# An antibody against the methionine patch of a DUF1858 protein

A methionine on a helix, just past a loop proline, anchors the site explored here. It belongs to a DUF1858 domain-containing protein from Bacillota, and the binder is an antibody Fv. Every structure and outcome below is a computational prediction, with no assay behind it.

Target sequence, possibly one domain of the protein: MAKFTPQSLVEDILNNPEAVKVVESLVPGVSKNPMIKMVKKFTLEKLSSLPQANLPKEKLDRLLQELNDKVKD

Starting antibody: VH: QVQLVESGGGLVQPGGSLRLSCAASGFTFSSYAMSWVRQAPGKGLEWVSAIIRSGSSTYYADSVKGRFTISRDNSKNTLYLQMNSLRAEDTAVYYCARGLEDDDNFADMLVWGQGTLVTVSS VL: QSALTQPASVSGSPGQSITISCTGTSSDVGDALFVSWYQQHPGKAPKLMIYGVSDRPSGVSNRFSGSKSGNTASLTISGLQAGDEADYYCSSALVFPVQIVFGTGTKVEIK

Structure prediction before any mutation:
Amino acid sequence: MAKFTPQSLVEDILNNPEAVKVVESLVPGVSKNPMIKMVKKFTLEKLSSLPQANLPKEKLDRLLQELNDKVKD
Amino acid sequence: QVQLVESGGGLVQPGGSLRLSCAASGFTFSSYAMSWVRQAPGKGLEWVSAIIRSGSSTYYADSVKGRFTISRDNSKNTLYLQMNSLRAEDTAVYYCARGLEDDDNFADMLVWGQGTLVTVSS
Amino acid sequence: QSALTQPASVSGSPGQSITISCTGTSSDVGDALFVSWYQQHPGKAPKLMIYGVSDRPSGVSNRFSGSKSGNTASLTISGLQAGDEADYYCSSALVFPVQIVFGTGTKVEIK
Repeated sequence: MAKFTPQSLVEDILNNPEAVKVVESLVPGVSKNPMIKMVKKFTLEKLSSLPQANLPKEKLDRLLQELNDKVKD
Repeated sequence: QVQLVESGGGLVQPGGSLRLSCAASGFTFSSYAMSWVRQAPGKGLEWVSAIIRSGSSTYYADSVKGRFTISRDNSKNTLYLQMNSLRAEDTAVYYCARGLEDDDNFADMLVWGQGTLVTVSS
Repeated sequence: QSALTQPASVSGSPGQSITISCTGTSSDVGDALFVSWYQQHPGKAPKLMIYGVSDRPSGVSNRFSGSKSGNTASLTISGLQAGDEADYYCSSALVFPVQIVFGTGTKVEIK
């Protein structure tokens, strides 16, 4: 059972230091965005639907793979 | 008392430049994110620019991007706005504003100066 | 994104309650809006009245309350007083890219 899914919240990532490291390696600077709290309740799928977030489905799928491979339960 | 005081406004021709200053007192300046907000005569508020506590990241409204530069000198408790290539539509009262909390959030603007008028006219 | 949309004016009698709306132009942004509200009297700097949709800064009367439903945030002023006559602006942050947007402004009139 995957720990991270498209239904995972942005805040679930931000509250997990290992997950933050994975995100920073793939999308540098995103965790340090001073306004990121505005989308903390978005699912990753919802965030991916925003063109300005630069997280199209292919990139989201890669991010989820890396999160589930590298972040311990 | 917590206070922000803007200066450097005035009359300038289109294409000219001005540098605004915002002097801070009564709080630890380096602990807060800062913004510039402007208001054209008889019009609403328009966010112009913001800068995080360290000064290392800066943000701009699309209308001023490439023409204005925000900066801060934490040793002098002063925020700056360098305005180049000024246009008539830049005519406004310019306010500096401080964030609500001692973090990098500049969206909730608790402390405001009284503003300095910039007039861009031939 | 465009400015947040507010009515141009709202009026009420002393002692009444009024509500000012603030609507985002995009449903995706509207779902994420953390709205702040500012009061501005003529010739004065804006004053933060509400942040985080419904939180009040210290020193702001509890006659001012904020709420949000869907893509619309609201500021309610209860027990209207002459001193409430001012312009009111909502504000929110955009995240990608980082921008701050203000609403179109609402003039509150006491009649």

Numbering is sequential along each chain. H: and L: mark heavy- and light-chain residues, and target residues have no prefix. Our methionine is M35, which both CDR3 loops initially touch. Each mutant is built on and compared with the reference, the best design so far.

## The light chain and the hydrophobic patch

What does L:F34→H/L:A93→V/L:F96→Y do? L:F34 rests on M38, L:A93 on M35 and M38, and L:F96 on I36, L47, Q52 and A53. Predicted affinity falls sharply, and the mutant cannot be placed reliably. Added polarity or crowding could be responsible.

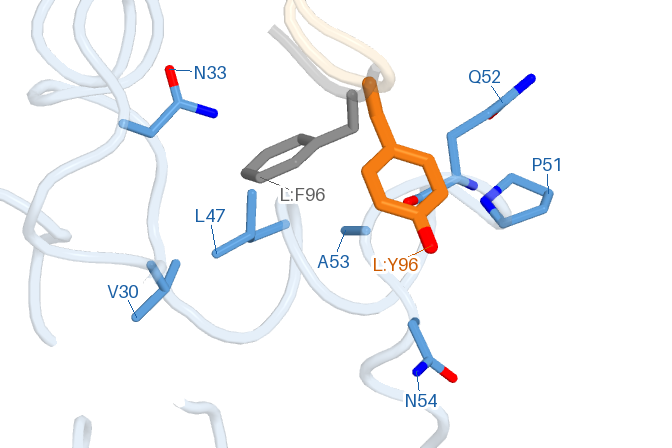
L:F96→Y overlaid on the reference pose near L47, Q52 and A53, with the old side chain gray, the new one orange and target residues blue. Here and below, any dashes link polar atoms that lie close in one sampled model; a bond that most other predictions lack is treated as absent in the text.

How about three large aromatics, H:N105→W/L:P97→Y/L:V98→Y? H:N105 grazes M35 and K37, L:P97 has no lasting contact, and L:V98 touches M35. The set is predicted to be tolerated, without improvement, so the reference stays. The tryptophan covers M35, K37 and M38, the tyrosines reach Q52 and N33 respectively, and backbone hydrogen bonds to Q52 appear. Lost contacts, H:A107 with M35 and L:V95 with I36, may offset these gains.

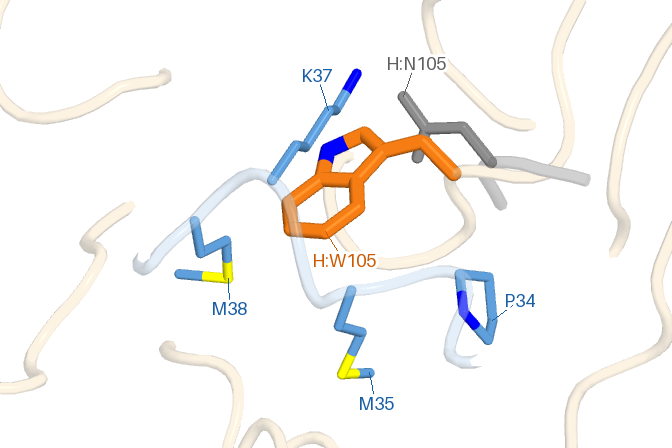
H:N105→W beside P34, M35, K37 and M38.

What if one ring grows and another goes, in L:F34→W/L:F96→S? These phenylalanines cover M38 and the patch around L47, respectively. The mutant is expected to be a weaker binder, and its pose is uncertain. Serine offers little nonpolar surface, though the tryptophan may also contribute.

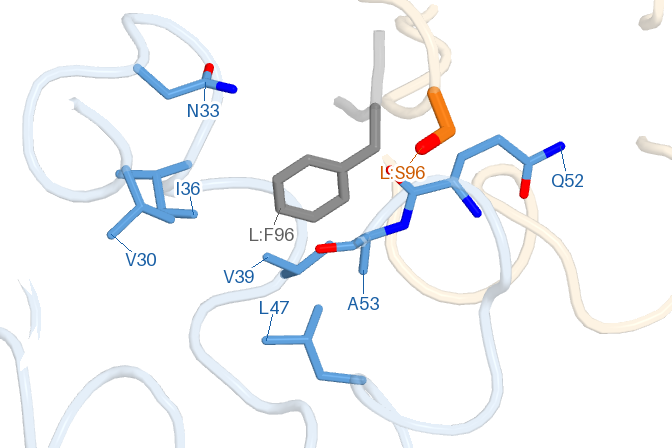
L:F96→S overlaid on the reference pose near I36, L47, Q52 and A53.

How does H:N105→S/L:A32→L/L:F34→V compare? The old residues skim M35 and K37, touch F42, and touch M38, in that order. Predicted affinity is about level, and the reference is unchanged. Serine and leucine make no lasting contact, but valine still meets M38, perhaps preserving enough of the ring's role.

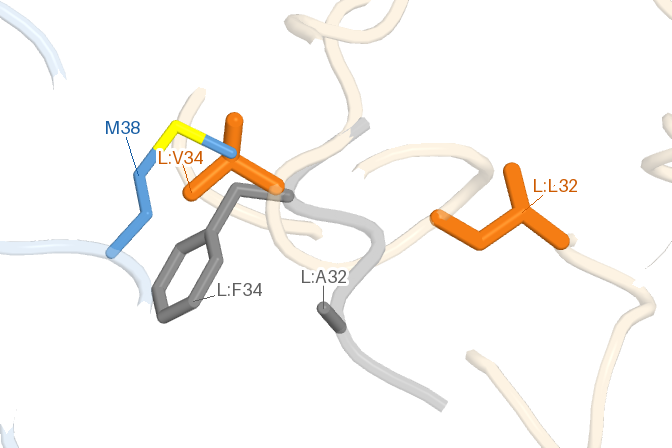
L:A32→L/L:F34→V near M38, with the old binder overlaid on the new pose.

## The rim around K37 and L50

What comes of H:N105→R/L:A32→V/L:P97→A? Again, H:N105 lies at the edge of M35 and K37, L:A32 meets F42, and L:P97 is free. This combination is expected to enhance affinity and becomes the reference. Arginine only brushes P34 and M38, while the other two have no steady partner. Elsewhere, H:A107 shifts from M35 to M38, L:I100 gains M35 and L:V95 loses I36, suggesting an indirect benefit from resettled loops.

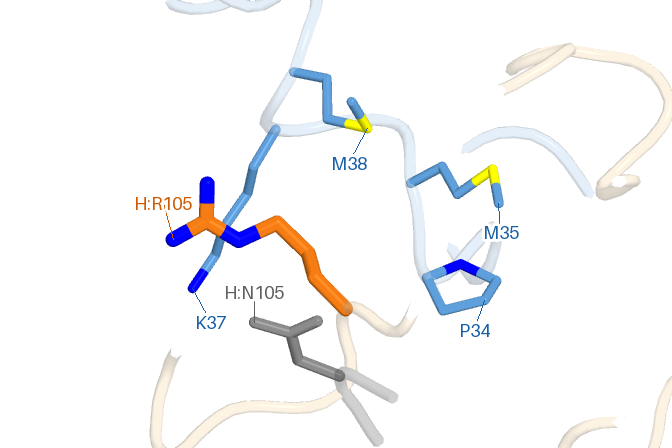
H:N105→R beside P34, M35, K37 and M38.

Do longer side chains matter in L:D31→E/L:Q99→R? L:D31, salt-bridged to K46 at the start, now just skims Q52, and L:Q99 grazes M35. Predicted affinity rises, and both mutations carry forward. Glutamate reaches L50, while arginine stays marginal. The acid's extra methylene is a plausible explanation, although it is not tested alone.

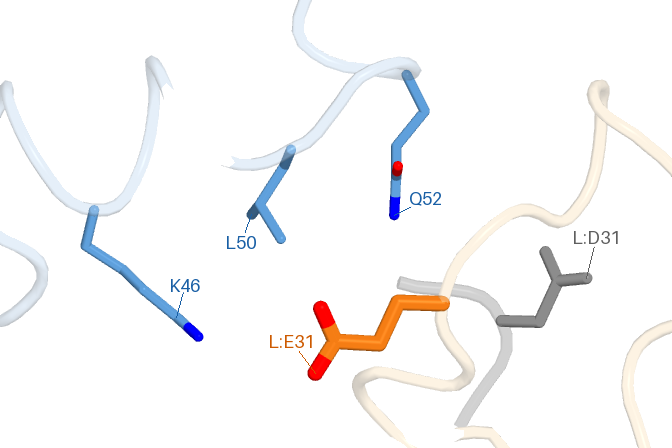
L:D31→E near K46, L50 and Q52.

What follows from H:I52→V/H:R105→Y/L:F96→L/L:I100→T? H:I52 touches P34, and H:R105 now leans on M38 and the like-charged K37. L:F96 spans V39, L47, Q52 and A53, and L:I100 meets M35. The set is expected to reduce affinity. Valine keeps P34 and tyrosine adds M35, but leucine loses V39 and threonine loosens from M35. H:A107, L:A93 and L:V95 all leave M38, a loss that may outweigh new backbone hydrogen bonds to Q52.

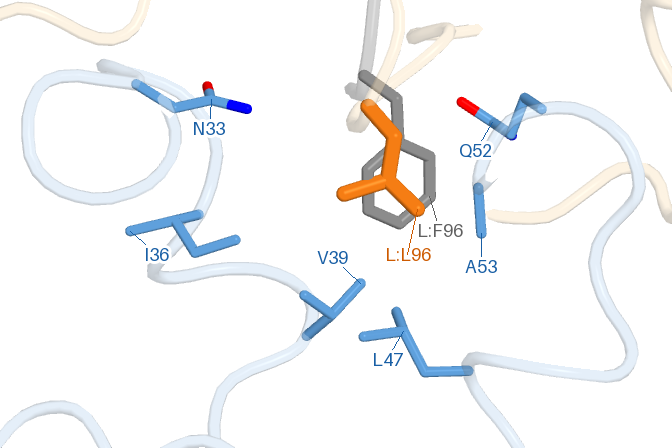
L:F96→L near V39, L47, Q52 and A53.

And H:R105→N/L:V32→L/L:A97→K/L:V98→L? The arginine sits against K37 and M38, L:V98 now touches P34, and the other two lack stable contacts. This mutant is expected to be a stronger binder and takes over as the reference. Asparagine keeps M38 without the like-charge pairing, L:L98 covers N33 and P34, and H:D104 and H:F106 gain P34, though L:I100 loses M35. L:L32 and L:K97 remain free. Less repulsion and fuller burial of the proline could both help.

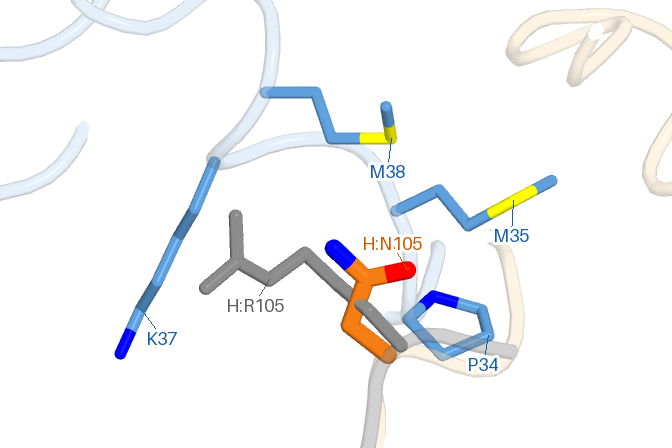
H:R105→N beside P34, M35, K37 and M38.

## The aromatic contacts

What happens with H:F106→M/L:L33→V/L:F96→M? H:F106 covers P34 and M35, L:L33 touches F42 and L50, and L:F96 spans V39, L47, Q52 and A53. Predicted affinity drops steeply. Valine keeps both partners, but H:M106 loses P34, L:M96 trades V39 for I36, and L:E31 leaves L50. Despite a backbone hydrogen bond to Q52, flexible methionines may substitute poorly for flat, rigid rings.

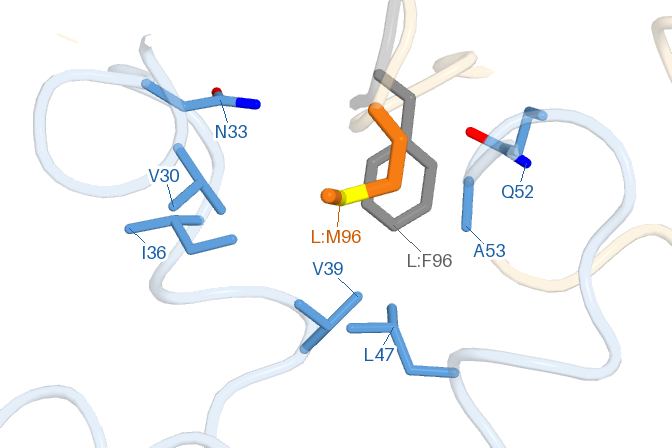
L:F96→M near I36, V39, L47, Q52 and A53.

Where does H:D102→P/L:F34→L/L:K97→P/L:L98→A lead? H:D102 and L:K97 have no regular partners, L:F34 now spans M38, V39 and F42, and L:L98 covers N33 and P34. The set is predicted to be severely damaging. L:L34 retains only M38, L:A98 exchanges N33 for M35, and CDR-H3 loses contacts with P34 and M38. Neither proline engages the target, but they might reshape their loops.

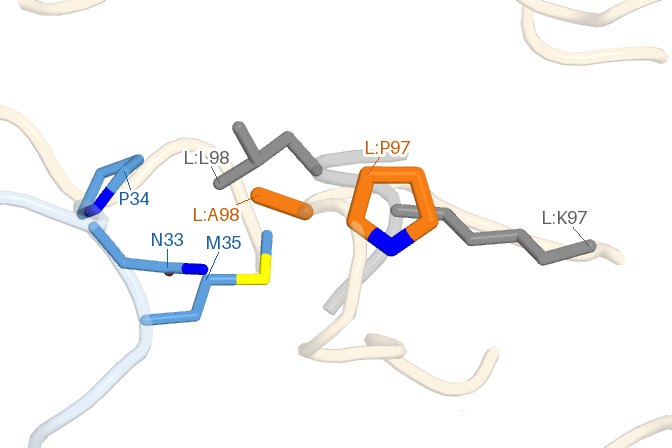
L:L98→A/L:K97→P near N33, P34 and M35.

What about adding size with L:G30→S/L:F34→W? The glycine grazes Q52, and the phenylalanine lies across M38, V39 and F42. Predicted affinity falls. Serine hydrogen-bonds to Q52 and H:D103 forms a salt bridge with K37, yet tryptophan meets only M38, and CDR-H3 sheds contacts with P34 and M38. The polar gains apparently fail to repay the lost packing.

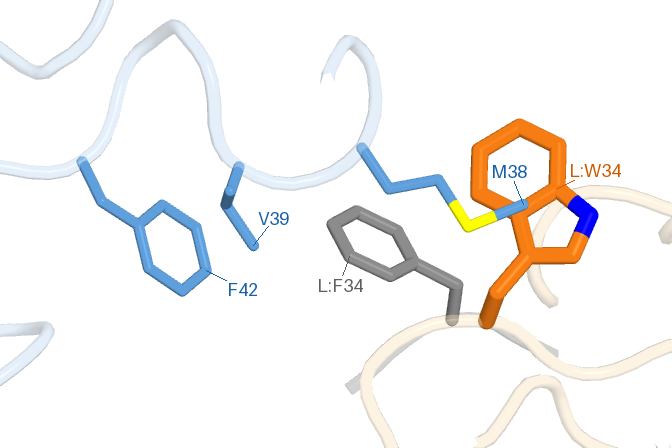
L:F34→W beside M38, V39 and F42.

How does H:Y59→R/L:G30→D/L:V95→I/L:L98→F fare? H:Y59 rests on P34, and L:G30 skims Q52. L:V95 touches M35 and M38 and makes a backbone hydrogen bond to N33, while L:L98 covers N33 and P34. The mutant is expected to be a much weaker binder. Isoleucine and phenylalanine preserve those contacts, but arginine scarcely reaches P34 and aspartate has no partner. L:E31 also loses L50, and L:F96 loses V39. Uncovering the proline is one possible cause.

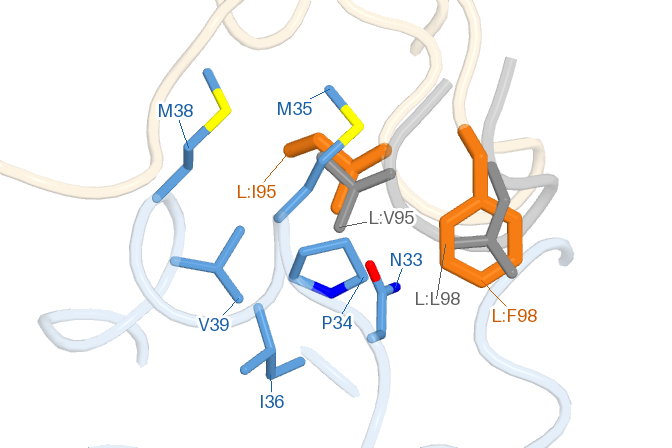
L:V95→I/L:L98→F near N33, P34, M35 and M38.

What is the effect of L:V29→I/L:F34→D? L:V29 brushes Q52, while L:F34 covers M38, V39 and F42. The pair is expected to reduce affinity. Isoleucine remains peripheral and aspartate keeps only M38, while H:N105 loses M38 and L:L98 loses P34. A carboxylate is probably a poor match for this greasy surface.

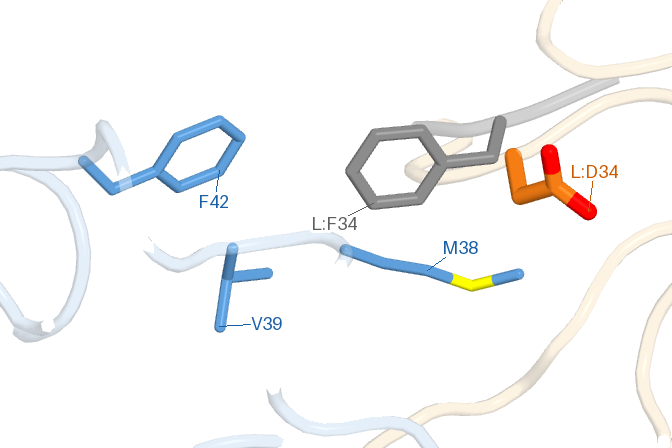
L:F34→D beside M38, V39 and F42.

## P34 and its neighbors

What do the charges in H:Y59→R/L:A93→D/L:V95→D bring? H:Y59 touches P34, L:A93 touches M38, and L:V95 sits against both methionines while bonding to N33. Predicted affinity plunges, and no dependable pose emerges. Burying acids against methionines would strip away their water without supplying a countercharge, a likely cost alongside the missing tyrosine.

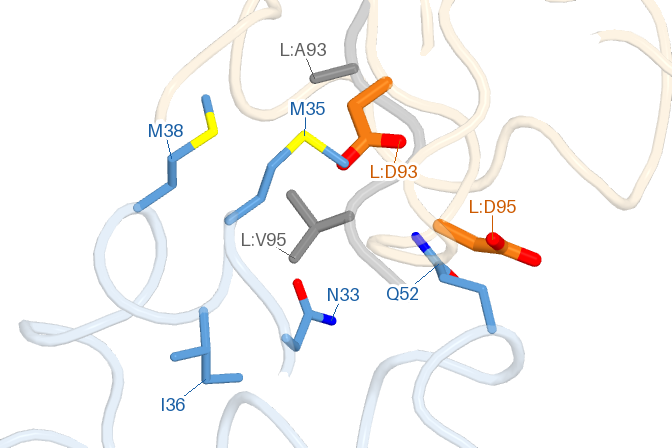
L:V95→D/L:A93→D overlaid on the reference pose near N33, M35 and M38.

How do two conservative swaps, H:F106→L/L:E31→D, behave? H:F106 covers P34 and M35. In this reference, L:E31 forms a salt bridge with K46, touches L50 and makes a backbone hydrogen bond to Q52. The pair is expected to reduce affinity greatly. Leucine loses P34, aspartate only grazes the glutamate's partners, and neighboring contacts with P34, M38 and V39 disappear. Both replacements seem to lack the necessary reach.

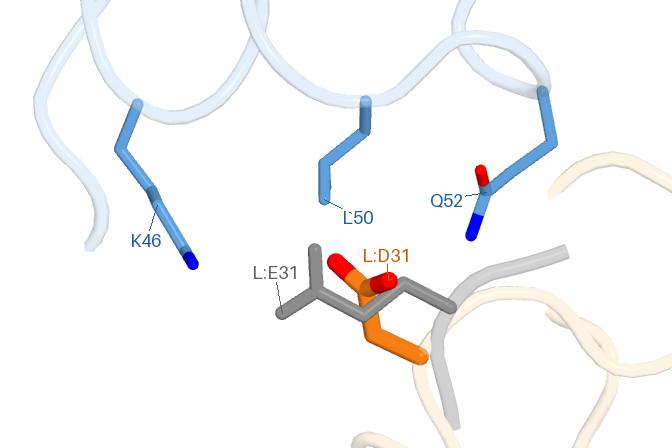
L:E31→D near K46, L50 and Q52.

What do leucines do in H:Y59→L/L:F96→L? The tyrosine rests on P34, and the phenylalanine spans V39, L47, Q52 and A53. The mutant is predicted to be highly damaging. H:L59 touches P34 and M35, but L:L96 loses V39 and L47. H:I52, H:D104 and H:F106 all leave P34, and H:R53 approaches the like-charged K37. Shape appears to matter as well as hydrophobicity.

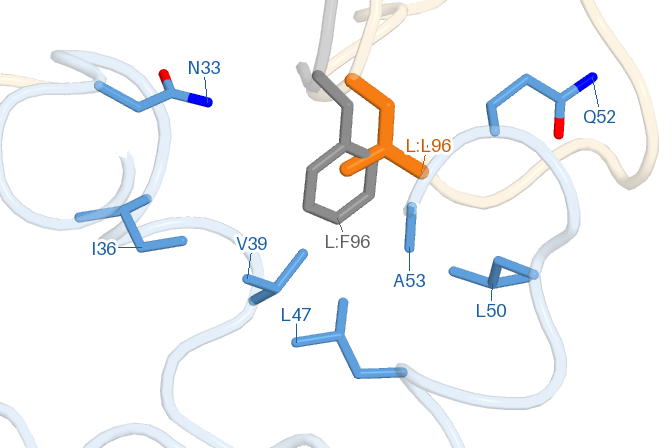
L:F96→L near V39, L47, Q52 and A53.

## What this target wants

The best design is the reference established by H:R105→N/L:V32→L/L:A97→K/L:V98→L. Its heavy chain matches the start, and its net mutations are L:D31→E/L:A32→L/L:P97→K/L:V98→L/L:Q99→R. It is expected to be a much stronger binder than the starting antibody, with a confidently modelled interface.

Final sequence: VH: QVQLVESGGGLVQPGGSLRLSCAASGFTFSSYAMSWVRQAPGKGLEWVSAIIRSGSSTYYADSVKGRFTISRDNSKNTLYLQMNSLRAEDTAVYYCARGLEDDDNFADMLVWGQGTLVTVSS VL: QSALTQPASVSGSPGQSITISCTGTSSDVGELLFVSWYQQHPGKAPKLMIYGVSDRPSGVSNRFSGSKSGNTASLTISGLQAGDEADYYCSSALVFKLRIVFGTGTKVEIK

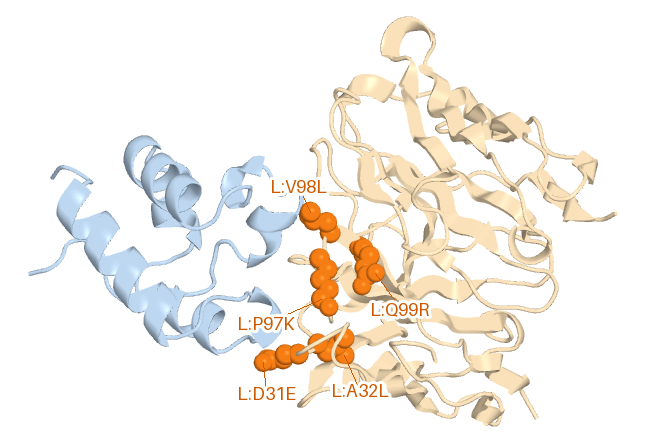
The final complex, with the target pale blue, the binder pale orange and side chains that differ from the start as orange spheres.

Because mutations always come in groups, these preferences are inferences. The predictions favor surrounding P34 with the aromatics H:Y59 and H:F106 and the aliphatics H:I52 and L:L98. Against M35 and M38, they favor compact nonpolar residues, including L:A93, L:V95 and H:A107, with L:V95 keeping its backbone hydrogen bond to N33.

Phenylalanine is preferred at L:96, across V39, L47, Q52 and A53, and every mutant replacing it has lower predicted affinity. It also suits L:34, across M38, V39 and F42, although valine is tolerated there in an earlier background. At the rim, the predictions favor leucine at L:33 against F42 and L50, a glutamate at L:31 long enough to reach K46, and a neutral H:105 near K37.

They disfavor charges against the hydrophobic patch, leucine or methionine in place of the interface rings, and extra polar bonds gained at the expense of packing around P34 and M38.